User: Which surface of the target, a ChrR-like cupin domain-containing protein from Pseudomonadota, does this nanobody cover?

Target: MMLARQEERAWTDSGITGVQICPTWNGNDGDGGYLARFQAGARFPTHSHHGWEQIFVIAGAIRFNDVEMRAGDVLQVQGSDAHEACALEETLLFVAHHGGIEMLE

Starting nanobody: QVQLQESGGGLVQAGGSLRLSCAASGYTSSIVQMAWYRQAPGKEREFVAAIIRQYMILYADSVKGRFTISRDNAKNTVYLQMNSLKPEDTAVYYCAAVSLRGGRALQYWGQGTQVTVSS

Backbone model:
């Protein structure tokens, strides 16, 4: 059991303008979870998945391809599905994942 | 509790290549992310590349296609292969690691290695 307290978050650069990440745990085979915060208009480039991701929008609004999500929404991404993400406003989300991703841009 | 030692810096002509290494020691099993940053004189430290275990590899736009980050898990070492070097790549390159201990994220820094690219 590992507790990640909100007050102990360490935000790190992602190399993507306006996007920072904070890992909460990592296992082996590409398993883990992280928080991501996006400035309004920030874009995560198109990428594909070897496993799956589950994305929870904690606050704000963000578009995955043509799918708009807002606080409380959950998106499951499987296998070879590829997407980009663009924040419609300042956004905080949690990503749980199995397997890695491959940047296509 | 984590120590990082960079090596491989030096002087190289534009268009040339260098390979940086960062060896981690101490409580390395808790490391979840390793990254390279750089700082040129009079500039802020900027992100270069990161590797997050078997999940994700990220690059700054300015180095995409020229730099490659990789990891040797057996040696707890991360590498930065730098090709097609330009004078604007001149900087002190720092290795960084993020460790998770009981859900707490801790960041560690190496002392840096100088890379100088001449015309």
């Amino acid at each position: 059991m590992m507790l990640a307290r909100q007050e102990e978050r360490a935000w790190t650069d992602s190399g993507i303008t306006g996007v920072q990440i904070c890992p909460t745990w990592n296992g082996n085979d590409g398993d883990g979870g992280y928080l991501a915060r996006f400035q309004a208009g920030a874009r995560f480039p198109t990428h594909s998945h070897h496993g799956w991701e589950q994305i929870f929008v904690i606050a704000g609004a963000i578009r995955f391809n043509d799918v708009e999500m807002r606080a409380g929404d959950v998106l499951q991404v499987q296998g070879s599905d590829a997407h980009e993400a663009c924040a419609l406003e300042e956004t905080l989300l949690f990503v749980a994942h199995h397997g890695g991703i491959e940047m296509l841009e | 509790q984590v120590q990082l030692q960079e090596s491989g810096g030096g002087l190289v002509q534009a268009g040339g290549s260098l390979r940086l290494s960062c060896a981690a020691s101490g409580y390395t099993s808790s490391i979840v992310q390793m990254a390279w940053y750089r700082q040129a004189p009079g500039k802020e430290r900027e992100f270069v590349a990161a590797i997050i275990r078997q999940y994700m590899i990220l690059y700054a736009d300015s180095v995409k296609g020229r730099f490659t980050i990789s990891r040797d898990n057996a040696k707890n070492t991360v590498y930065l292969q730098m090709n097609s070097l330009k004078p604007e790549d001149t900087a002190v390159y720092y290795c960084a690691a993020v460790s998770l201990r009981g859900g707490r994220a801790l960041q560690y820094w190496g002392q840096g290695t100088q890379v100088t690219v001449s015309s």

Reply: It covers several strands and their adjoining loops, drawn from both ends of the target chain and parts in between. Every structure and binding outcome here is computed rather than measured. Numbering is sequential along each chain and follows no antibody scheme. Each design is compared with the reference, the best so far, which is initially the starting nanobody.

User: Would Y55->R make a stronger or a weaker candidate?

Reply: Neither; the predictions are about equal. In CDR2, Y55 hydrogen-bonds to target Y34 and E53 and lies against H97, G100 and I101. Arginine keeps the Y34 bond and a backbone pairing with I101, and forms a salt bridge with E53. That may offset losses such as binder R53's contact with target N26.

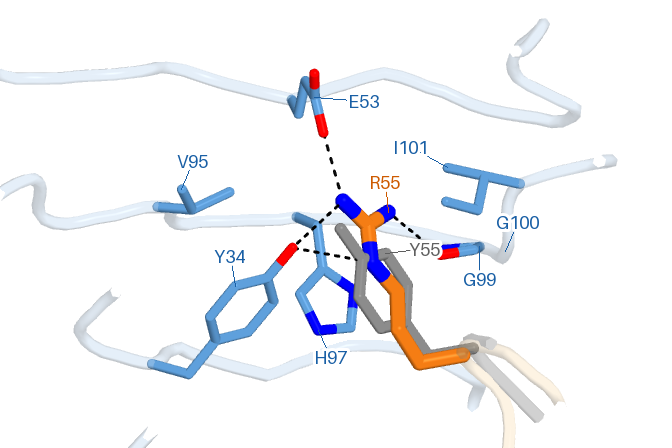
Y55->R, with the old side chain gray, the new one orange and target residues, including Y34, E53 and H97, blue. Dashes in these pictures mark polar contacts in a single prediction; only those that persist from model to model count as bonds in the text.

User: With Q33->R/G103->V, would you call the binder stronger or weaker?

Reply: Far weaker, by prediction. Q33 in CDR1 only grazes target T12, D13 and I21, as G103 in CDR3 does target M2, L3 and A4. The edited nanobody cannot be placed reliably. Crowding is possible, but neither edit can be singled out.

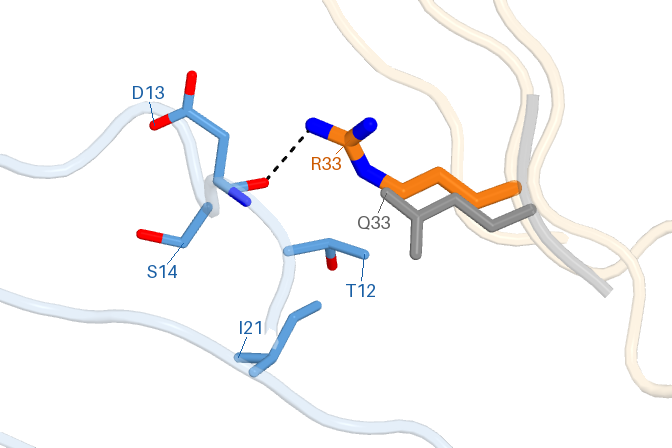
Q33->R beside target T12, D13, S14 and I21.

User: Tell me plainly whether Y55->D helps or harms binding.

Reply: It greatly harms predicted binding, leaving no dependable pose. Aspartate is probably too short to replace tyrosine's bonds, and it would bring negative charge toward target E53.

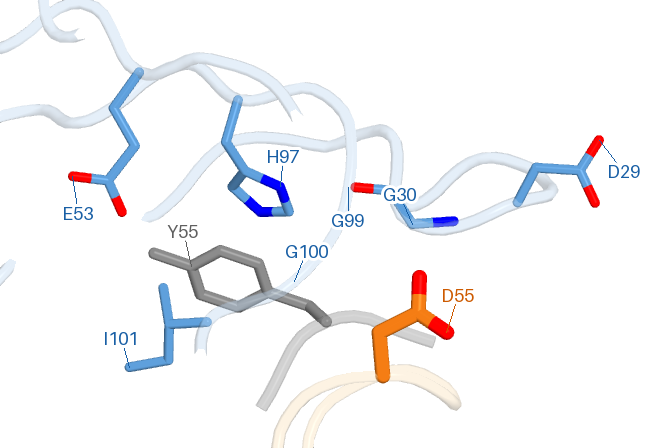
Y55->D near target E53, H97 and I101.

User: Does A105->Y make the binder less sticky?

Reply: No, it is modelled as about equally sticky. This CDR3 alanine brushes target E8 and A10, whereas tyrosine rests on E8, R9, A10 and C22 and bonds to the P23 backbone. Other contacts shift, with binder L100 leaving target P23 and meeting A4, so gains and losses may cancel.

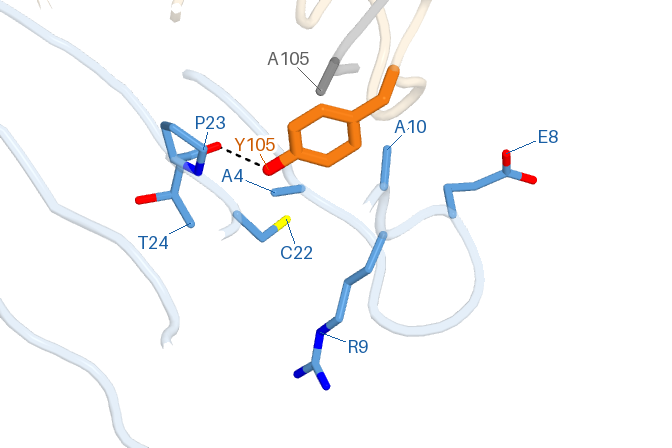
A105->Y with target E8, R9, A10, C22 and P23.

User: Could Q54->H/M56->W boost affinity?

Reply: No, predicted affinity falls sharply. In CDR2, Q54 skims the target loops around G30 and G100, while M56 sits against target F44 and I101. No trustworthy pose emerges afterward. Tryptophan may be too bulky for the space flexible methionine fills, though histidine could also be responsible.

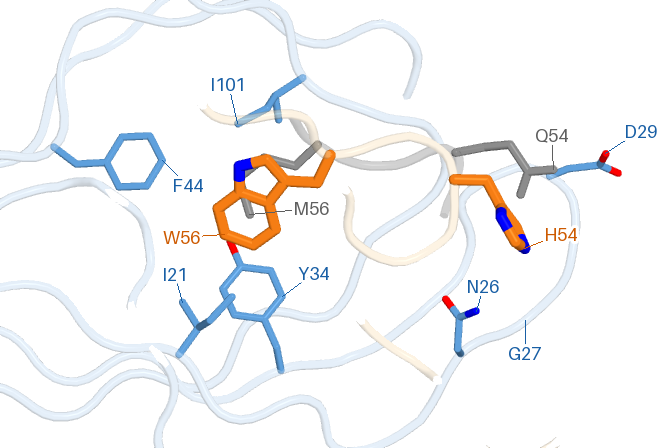
Q54->H/M56->W among target residues including D29, F44 and I101.

User: Would you expect V98->Y to help the binder engage?

Reply: No, predicted engagement is essentially unaffected. V98 in CDR3 lightly touches target T12 and P23. Tyrosine settles against T12, but binder L100 loses target W25, perhaps an even trade. The starting nanobody is still the reference.

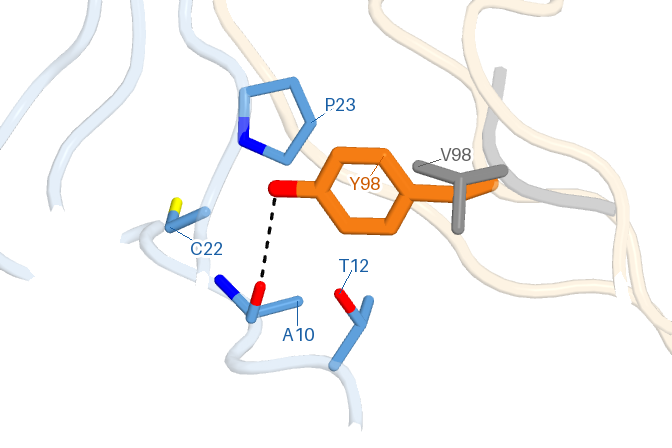
V98->Y near target T12 and P23.

User: Is L58->T a stronger or a weaker candidate?

Reply: Stronger, the predictions suggest. Leucine at this CDR2 position leans on target S14. Threonine lies along S14, G15 and I16 and hydrogen-bonds to the S14 backbone, so a small hydroxyl-bearing side chain seems to suit this loop. Binder Q33 also gains a bond to the target's D13 backbone. T58 is carried forward in the new reference.

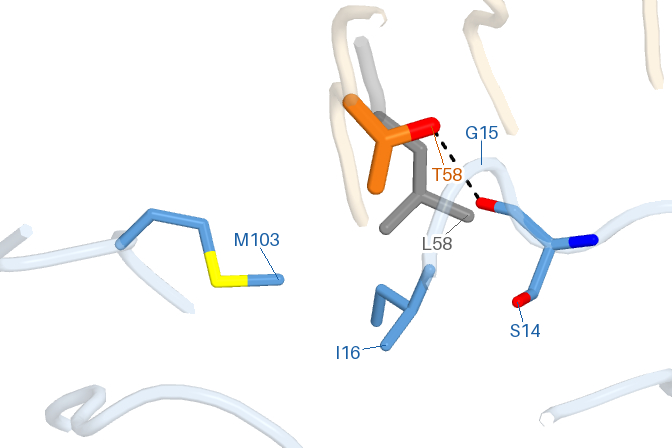
L58->T beside target S14, G15 and I16.

User: If Y55->A is made, is the result stronger or weaker?

Reply: Weaker, as modelled. Alanine retains contact with target G100 but gives up the bonds to Y34, E53 and I101 and the packing against H97. A methyl group apparently cannot span this site.

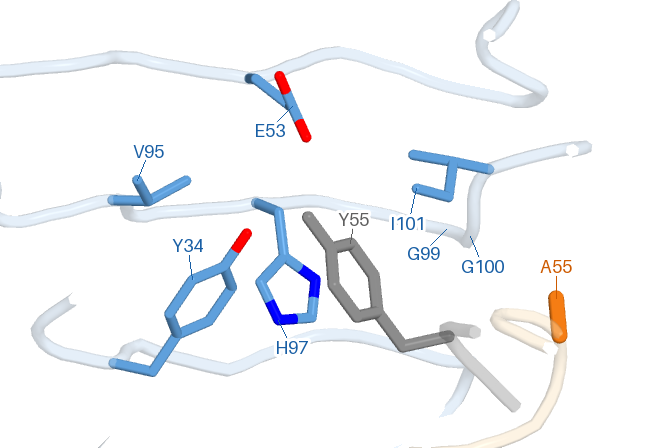
Y55->A with target Y34, E53, H97 and G100.

User: Does G102->A help or harm?

Reply: Neither, really, in the prediction. This CDR3 glycine hardly meets target L3, and alanine only brushes M2 and L3, so the added methyl seems to have little to hold.

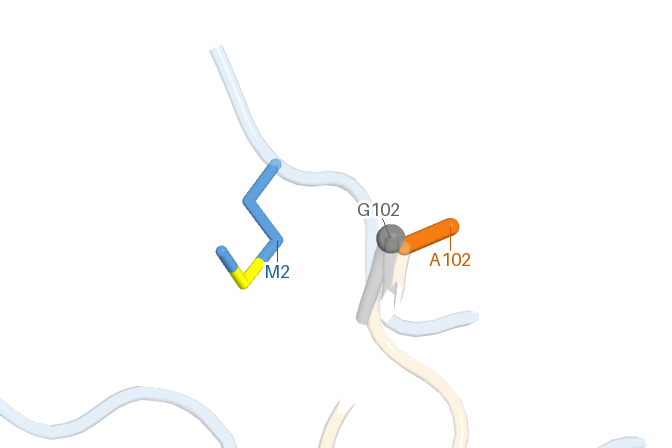
G102->A near target M2.

User: With Q54->N, does the binder become less sticky?

Reply: No, it is predicted to stick about as well. In the current reference, Q54 hydrogen-bonds to the backbone of target G30. The shorter asparagine loses that bond and merely skirts the loop, suggesting the bond matters little.

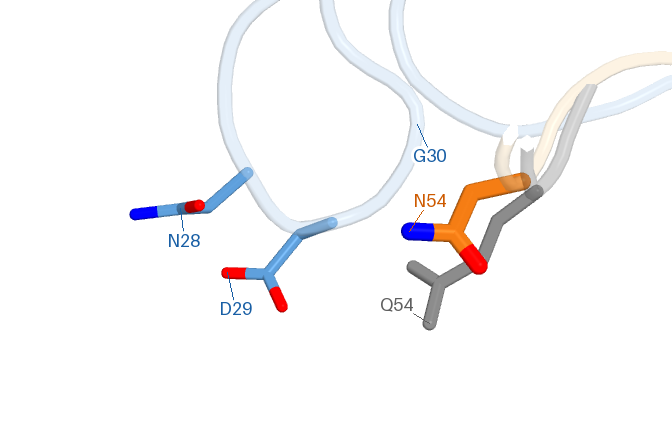
Q54->N beside target N28, D29 and G30.

User: Could T58->I boost binding?

Reply: No, it is expected to reduce binding. Isoleucine still meets target G15 and I16 but loses both the packing and the hydrogen bond at S14. It branches as threonine does, which points to the missing hydroxyl, although its extra bulk may also count.

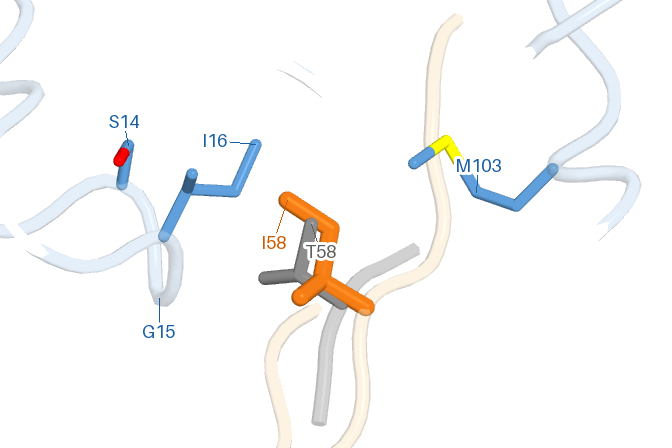
T58->I beside target S14, G15 and I16.

User: Should I52->V/Y55->L help the binder engage?

Reply: No, it is predicted to hinder engagement severely. In CDR2, valine sits closer against target I21 than isoleucine does, but leucine keeps only target G100 among tyrosine's partners. Losing the polar bonds probably hurts, as with alanine, though the valine's share cannot be separated.

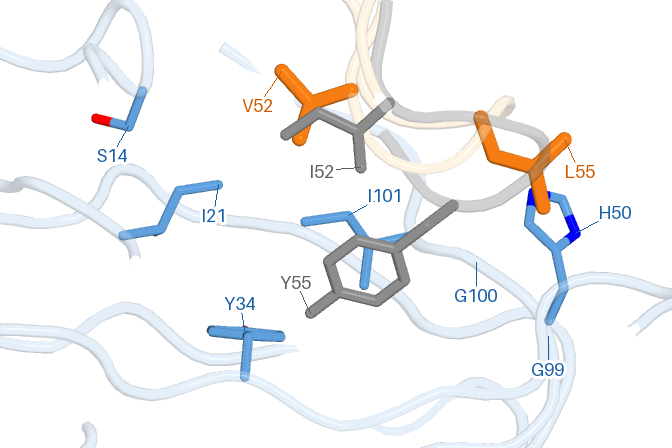
I52->V/Y55->L with target I21, Y34, G100 and I101.

User: Would Q54->D/A105->P be stronger or weaker?

Reply: Stronger, it seems from the predictions. Binder position 54 trades its bond to target G30 for contact with D29, and proline adds target A10 to alanine's contact with P23. Proline may steady CDR3, while the contacts offer no clear reason to favor one aspartate beside another. Neither edit earns the credit alone, and both join T58 in the reference.

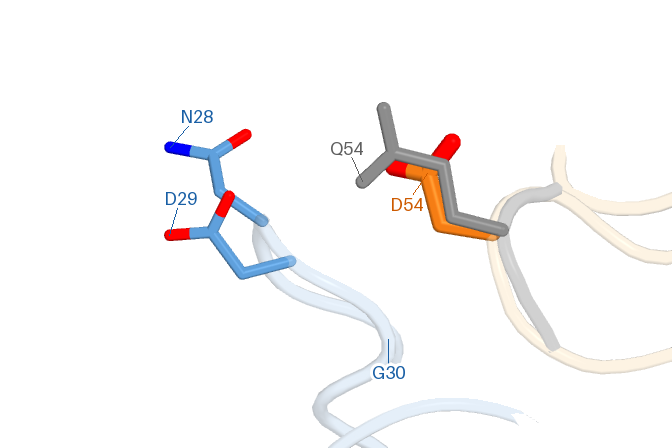
Q54->D beside target N28, D29 and G30.

User: Would you call the G102->N design a stronger or weaker binder?

Reply: Neither; computed binding is comparable. Like glycine, asparagine only grazes target M2 and L3, and its amide apparently finds no partner.

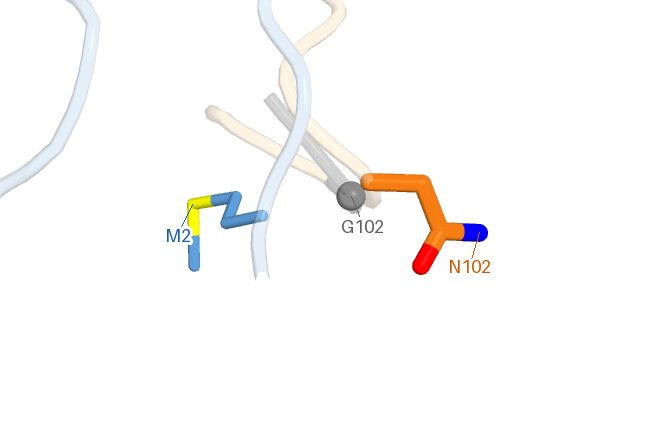
G102->N near target M2.

User: Plainly, does P105->E help or harm?

Reply: It harms predicted binding, so proline stays. Both residues lie against target A10 and P23, so the contacts do not explain the drop. Glutamate may loosen the loop or place its charge unfavorably.

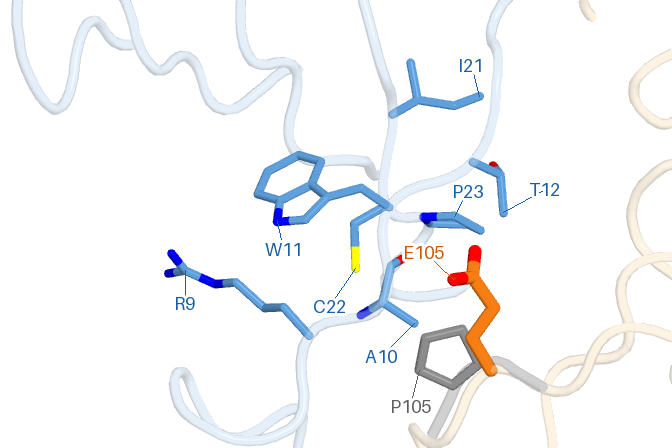
P105->E with target R9, A10 and P23.

User: Does Q33->Y leave the binder less sticky?

Reply: No, it is predicted to become stickier. Glutamine hydrogen-bonds to target T12 and the D13 backbone. Tyrosine keeps the D13 bond and replaces the other with packing against T12 and I21, so its ring plausibly fills the space better. Binder F47 also gains contact with target D13, and binder T58 with target S14 and G15. Y33 is kept.

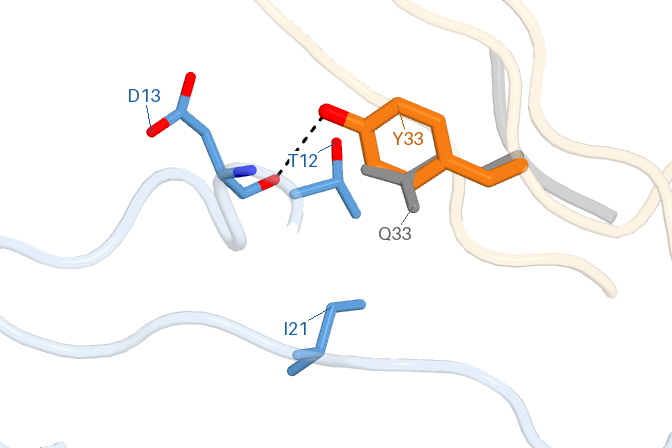
Q33->Y beside target T12, D13 and I21.

User: Which design ranks best overall?

Reply: The one carrying Q33->Y/Q54->D/L58->T/A105->P. Its predicted binding is far better than the starting nanobody's, and its interface is modelled with confidence.

Final nanobody: QVQLQESGGGLVQAGGSLRLSCAASGYTSSIVYMAWYRQAPGKEREFVAAIIRDYMITYADSVKGRFTISRDNAKNTVYLQMNSLKPEDTAVYYCAAVSLRGGRPLQYWGQGTQVTVSS

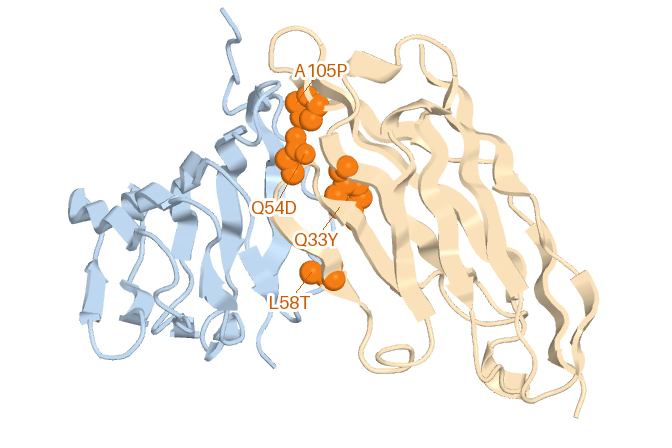
The whole final complex, with the target pale blue, the binder pale orange and side chains that differ from the start as orange spheres.

User: What does this target want from a binder?

Reply: The predictions favor a long side chain with a hydrogen-bonding tip at binder position 55, tyrosine or arginine, to reach target Y34 and E53. Along the target loop from T12 to I16, they favor side chains that both pack and bond to the backbone: tyrosine at binder position 33 and the small threonine at 58. They also favor binder P105, near target A10, in combination with D54.

Nonpolar contacts complete the modelled interface, with binder M56 against target F44 and I101, and binder L100 against target P23 to W25. Framework residues Y37 and F47 meet target D13. None of these four is edited alone, so their preferences remain open.

The predictions argue against short, acidic or purely aliphatic residues at binder position 55, leucine or isoleucine at 58, glutamate at 105, and the pairs Q33->R/G103->V and Q54->H/M56->W. Extra bulk at 98 or 102, or tyrosine at 105, is tolerated but brings no clear predicted gain.